The target is a barstar (barnase inhibitor) domain-containing protein from Cyanobacteriota, possibly a single domain of it. The site is mostly helical, with hydrophobic side chains lying among acidic and other polar ones.

Target sequence: MEQITAQPGTKVFYLDGKKINSKQTFLKQAAEAMEIPTYFGANWDAFDECITDLTWCPAQRYVILYNHADIFAQAEPTQYQIALDILNSAKEYWEANHIPLKFLVINK

Starting antibody Fv: VH: QITLKESGPTLVKPTQTLTLTCTFSGFSLSTRLIYFSWIRQPPGKALEWLALIMDNDRKYNNPSLKSRLTVTKDTSKNQVVLTMTNMDPVDTATYYCARENLDLYFDYWGQGTLVTVSS VL: DIQMTQSPSSLSTSVGDRVTITCRASQGIYNIVAWYQQKPGKAPKLLIYEASNLQSGVASRFSGSGSGTDFTFTISSLQPEDVATYFCQQVKYRSTTFGQGTKLEIK

All structures and binding effects here come from computation, not measurement. Binder residues are labelled heavy or light, and unlabelled ones are the target's. Numbering is sequential along each chain. Each variant is built on the parent sequence, meaning the best design so far.

## Heavy L33V + heavy D103I

The predicted grip of the heavy L33V + heavy D103I variant loosens. In the parent, heavy L33 lies against target D48, D85, I86 and S89, while heavy D103 forms a salt bridge with K23 and hydrogen-bonds to the W44 backbone. The variant has no reliable pose. Valine's shorter reach or isoleucine's lack of charge could be responsible.

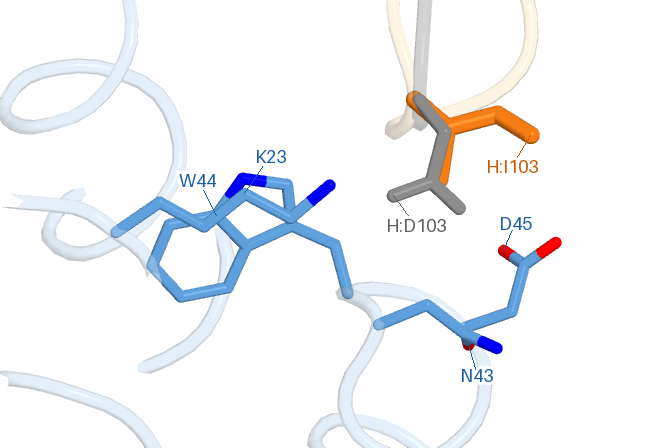
Heavy D103I on the parent's pose near K23, W44 and D45, with the old side chain gray, the new one orange and target residues blue. In every panel, a dashed line is a polar contact in that particular model; some don't hold up in repeat predictions, and the text doesn't count them.

## Heavy Y60F

For the heavy Y60F variant, we'd expect weaker binding than the parent's. Heavy Y60 has no consistent target contact and the variant cannot be placed with confidence, so contacts do not explain the cost of removing the hydroxyl.

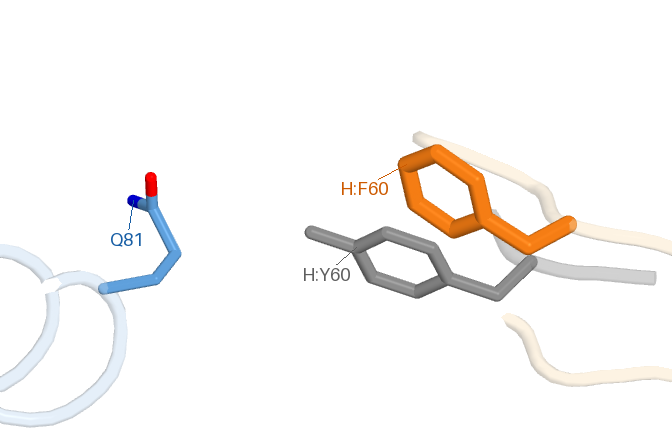
Heavy Y60F on the parent's pose, near target Q81.

## Light R94N

Set against the parent, the light R94N variant is predicted to be a much stronger binder. The arginine touches target T78 and hydrogen-bonds to it through the binder's backbone, whereas asparagine rests on P77 in a shifted pose. Heavy Y35 gains contact with I82, and heavy M54 with Q81 and I82, though some packing elsewhere and the salt bridge from light E50 to K23 are lost. The smaller, neutral side chain may let the heavy chain settle more closely. This replacement is carried forward.

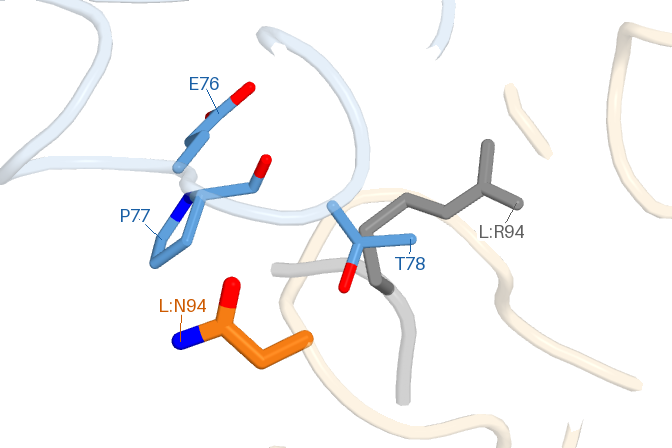
Light R94N near target E76, P77 and T78, with the old binder laid onto the new pose.

## Heavy N101H

Here heavy N101H sharply lowers predicted binding. This CDR-H3 asparagine only grazes target D45, and the variant yields no trustworthy pose. The bulkier ring may not fit, but so slight a contact explains little.

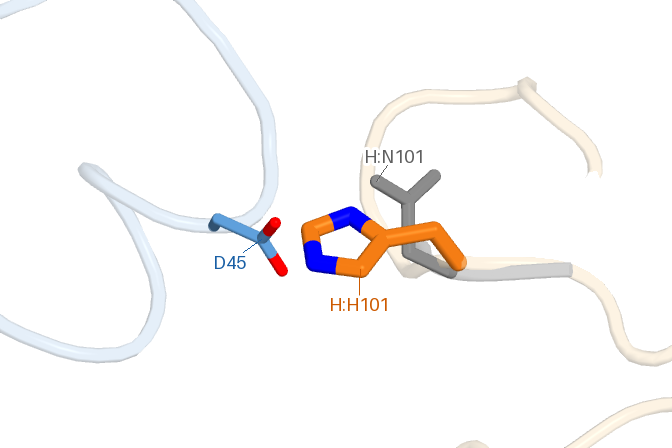
Heavy N101H on the parent's pose, near target D45.

## Heavy L102D + light Y93W

Swapped into the parent sequence, heavy L102D + light Y93W severely impairs modelled binding. Heavy L102 nestles against target W44, D45, D48 and I86, while light Y93 just brushes E76. No dependable pose emerges. Aspartate would put a negative charge beside target acids and give up hydrophobic contact, although the tryptophan may also contribute.

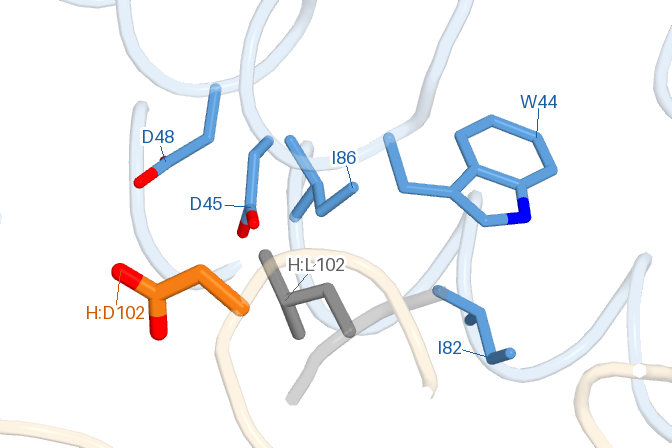
Heavy L102D on the parent's pose, among target W44, D45, D48 and I86.

## Heavy M54T

The computed grip of the heavy M54T variant loosens greatly. Methionine reaches from CDR-H2 to target Q81 and I82, whereas threonine makes only glancing contact with D85. A short, branched side chain probably cannot span the gap, and a regained contact between heavy L33 and D48 does not compensate.

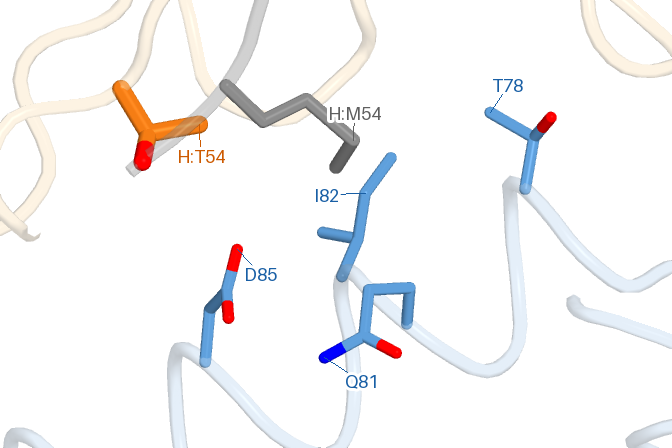
Heavy M54T near target Q81, I82 and D85.

## Heavy Y35N + light E50L

For heavy Y35N + light E50L, we'd expect binding far weaker than the parent's. Heavy Y35 leans on target I82 and hydrogen-bonds to D85, and light E50 hydrogen-bonds to N43. The variant's pose is uncertain. Asparagine lacks tyrosine's reach and a leucine side chain cannot hydrogen-bond, so either replacement could be costly.

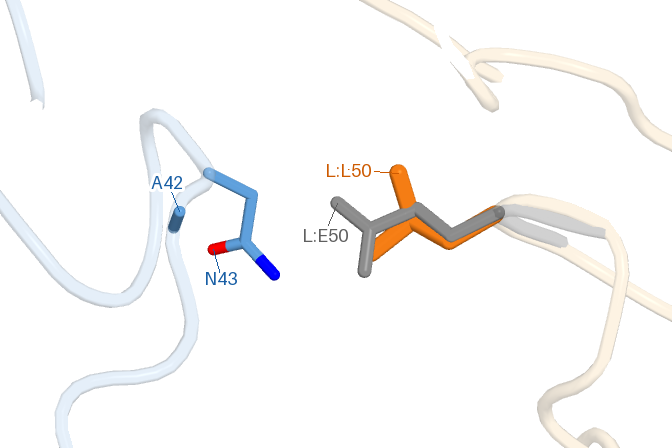
Light E50L on the parent's pose, near target A42 and N43.

## Heavy L102F + light K92Y

The heavy L102F + light K92Y variant, set against the parent, is a much weaker binder in the model. Heavy L102 sits against target W44, D45, D48 and I86, and light K92 forms a salt bridge with E76. The variant cannot be reliably placed. Phenylalanine may crowd the leucine's niche, and tyrosine removes the charge pairing, but these effects cannot be separated.

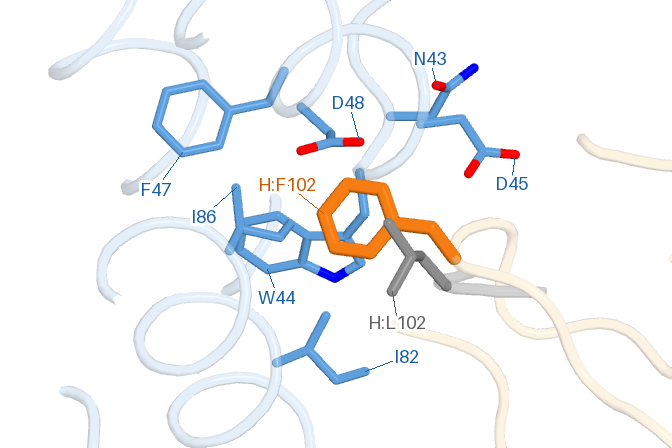
Heavy L102F on the parent's pose, among target W44, D45, D48 and I86.

## Heavy R58Q + heavy Y60F

Here heavy R58Q + heavy Y60F raises predicted binding. Glutamine keeps the arginine's contact with target Q81 but gives up its salt bridge to D85. Phenylalanine covers P77, T78 and Q81, where tyrosine touches only T78. Broader packing may outweigh the lost charge pair. Since heavy Y60F alone fares worse in the starting design, any benefit from it presumably depends on the shifted pose or the neighbouring glutamine. Both replacements are carried forward.

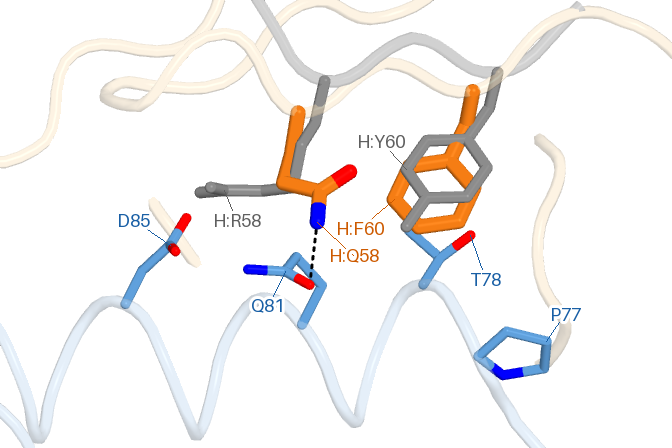
Heavy R58Q + heavy Y60F near target P77, T78, Q81 and D85.

## Heavy R32Q

Swapped into the parent sequence, heavy R32Q greatly impairs computed binding. The CDR-H1 arginine forms a salt bridge with target D48 and hydrogen-bonds to S89. Glutamine, which gives no reliable pose, is polar but shorter and neutral, suggesting that charge or reach matters here.

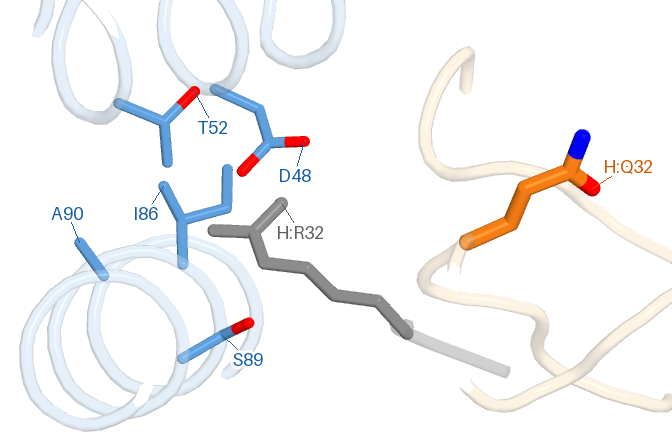
Heavy R32Q on the parent's pose, near target D48, T52 and S89.

## Heavy L104E

The predicted grip of the heavy L104E variant neither tightens nor loosens. Glutamate keeps the leucine's contact with target I82 and adds a hydrogen bond to Q79. Elsewhere, heavy L33 and heavy M54 gain packing, while heavy Q58 leaves Q81 and light N94 loses a backbone hydrogen bond to T78. Gains and losses appear to cancel, and the parent keeps leucine.

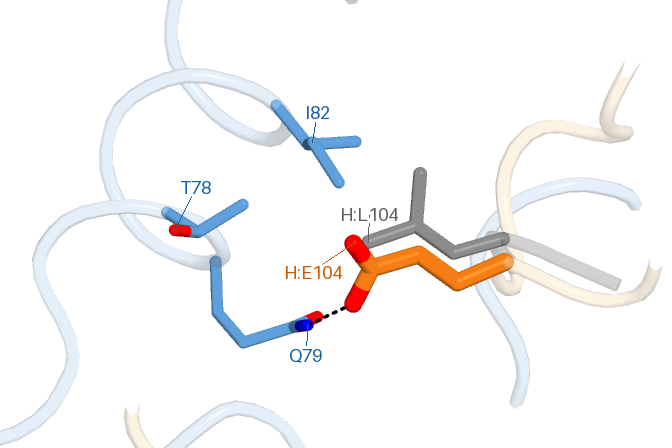
Heavy L104E near target T78, Q79 and I82.

## Light Y30F

For the light Y30F variant, we'd expect much weaker binding than the parent's. This CDR-L1 tyrosine rests against target Q24, and the variant has no dependable pose. Phenylalanine keeps the ring, which implicates the hydroxyl, but the contacts do not show why.

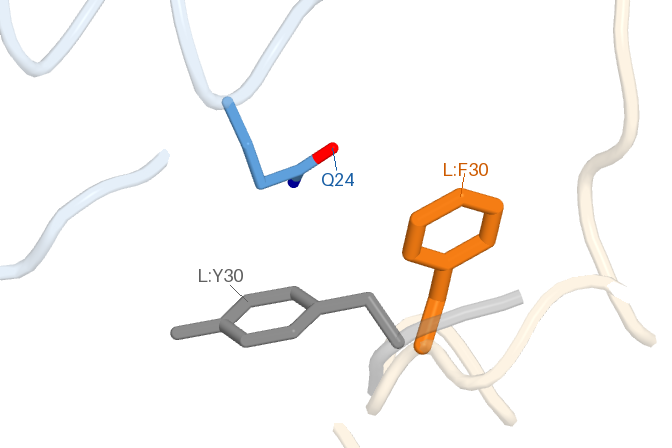
Light Y30F on the parent's pose, near target Q24.

## Heavy Y35F + heavy D103Y

Set against the parent, heavy Y35F + heavy D103Y is predicted to be a far weaker binder. Heavy Y35 hydrogen-bonds to target D85, while heavy D103 pairs with K23 and hydrogen-bonds to the backbone of W44 and D45. The variant's placement is uncertain. It lacks both the hydroxyl and the carboxylate that suit those partners, and either loss could account for the result.

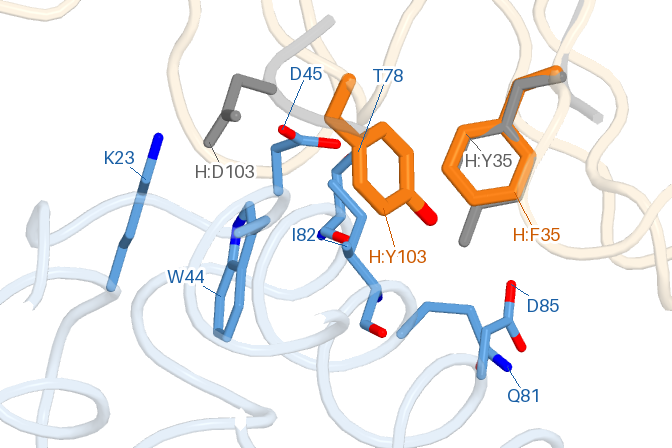
Heavy Y35F + heavy D103Y on the parent's pose, near target K23, W44, D45, I82 and D85.

## Heavy L102P

Here heavy L102P steeply lowers modelled binding. Leucine contacts target W44, D48 and I86, and no convincing pose is found with proline. Proline probably fills less of this space, and its constrained backbone may distort CDR-H3.

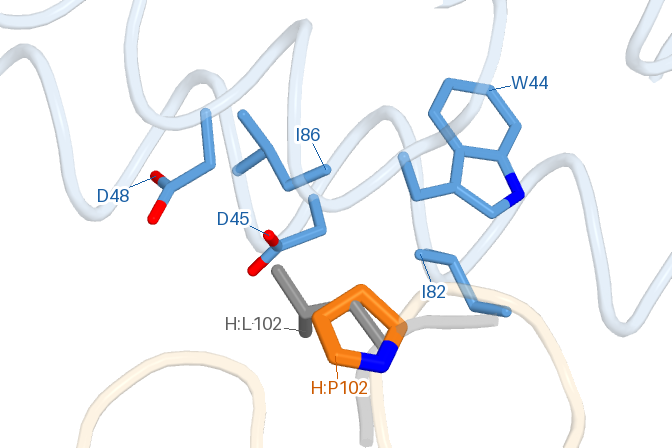
Heavy L102P on the parent's pose, among target W44, D48 and I86.

## Light V91S

Swapped into the parent sequence, light V91S boosts predicted binding. Valine and serine both hydrogen-bond to target Q79 through their backbone, so the direct contact does not explain the gain. Elsewhere, heavy M54 gains packing against D85, heavy R32 loses it against S89, and heavy D55 and heavy D103 approach target acids. The smaller side chain may subtly adjust how the loops sit. This replacement is carried forward.

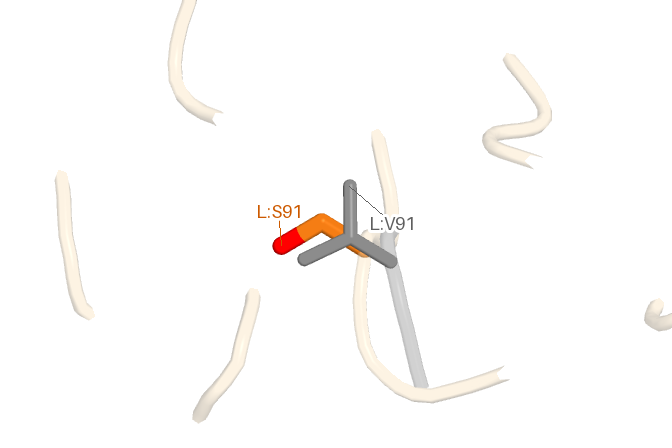
Light V91S, with no target residue close enough to draw.

## Heavy R32Y

The computed grip of the heavy R32Y variant loosens greatly. Arginine pairs with target D48 and hydrogen-bonds to S89, while tyrosine gives no reliable pose. As with glutamine, a neutral hydrogen-bonding side chain seems a poor substitute for a flexible, positive one.

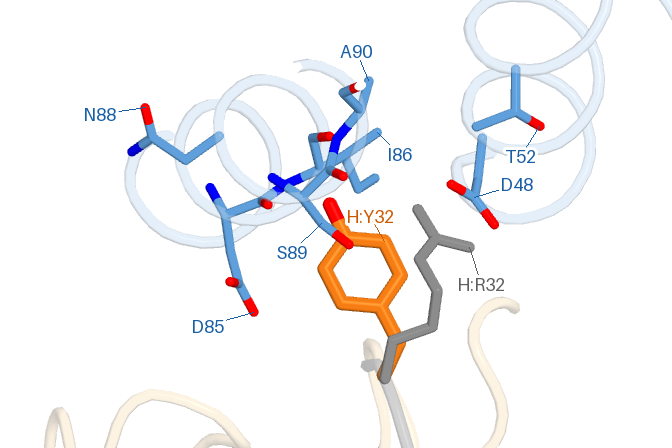
Heavy R32Y on the parent's pose, near target D48, D85 and S89.

## The best design

The best design carries heavy R58Q + heavy Y60F + light V91S + light R94N. It is predicted to bind far better than the start, with a confidently modelled interface.

Final sequence: VH: QITLKESGPTLVKPTQTLTLTCTFSGFSLSTRLIYFSWIRQPPGKALEWLALIMDNDQKFNNPSLKSRLTVTKDTSKNQVVLTMTNMDPVDTATYYCARENLDLYFDYWGQGTLVTVSS VL: DIQMTQSPSSLSTSVGDRVTITCRASQGIYNIVAWYQQKPGKAPKLLIYEASNLQSGVASRFSGSGSGTDFTFTISSLQPEDVATYFCQQSKYNSTTFGQGTKLEIK

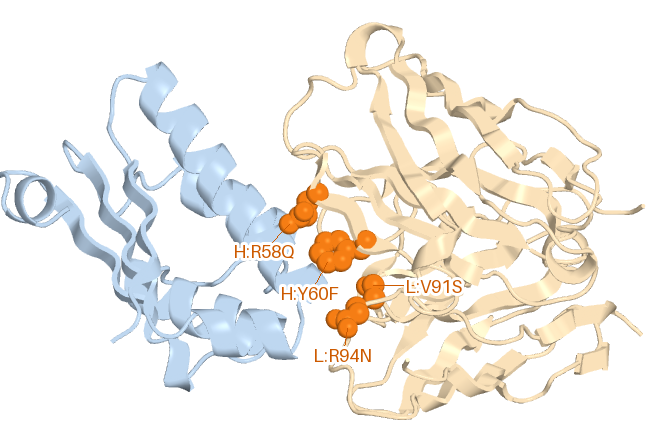
The final complex, with the target pale blue, the binder pale orange and side chains that differ from the start as orange spheres.

## What this target wants

The predictions favor hydrophobic contact over target W44, I82 and I86, supplied by leucines at heavy 33 and 102, a long methionine at heavy 54 and tyrosine at heavy 35, which also hydrogen-bonds to D85. Around this patch they favor complementary charges: heavy R32 for D48, heavy D103 for K23 and light K92 for E76. Single replacements support heavy R32, heavy M54 and heavy L102, while evidence for the others comes from paired changes.

In CDR-L3, the models prefer small polar residues at light 91 and 94, and with light N94 present they favor heavy Q58 and heavy F60 together against P77, T78 and Q81. Heavy 104 accepts leucine or glutamate. The predictions argue against neutralizing heavy R32, shortening heavy M54, putting histidine at heavy 101, replacing heavy L102 or removing the hydroxyl of light Y30.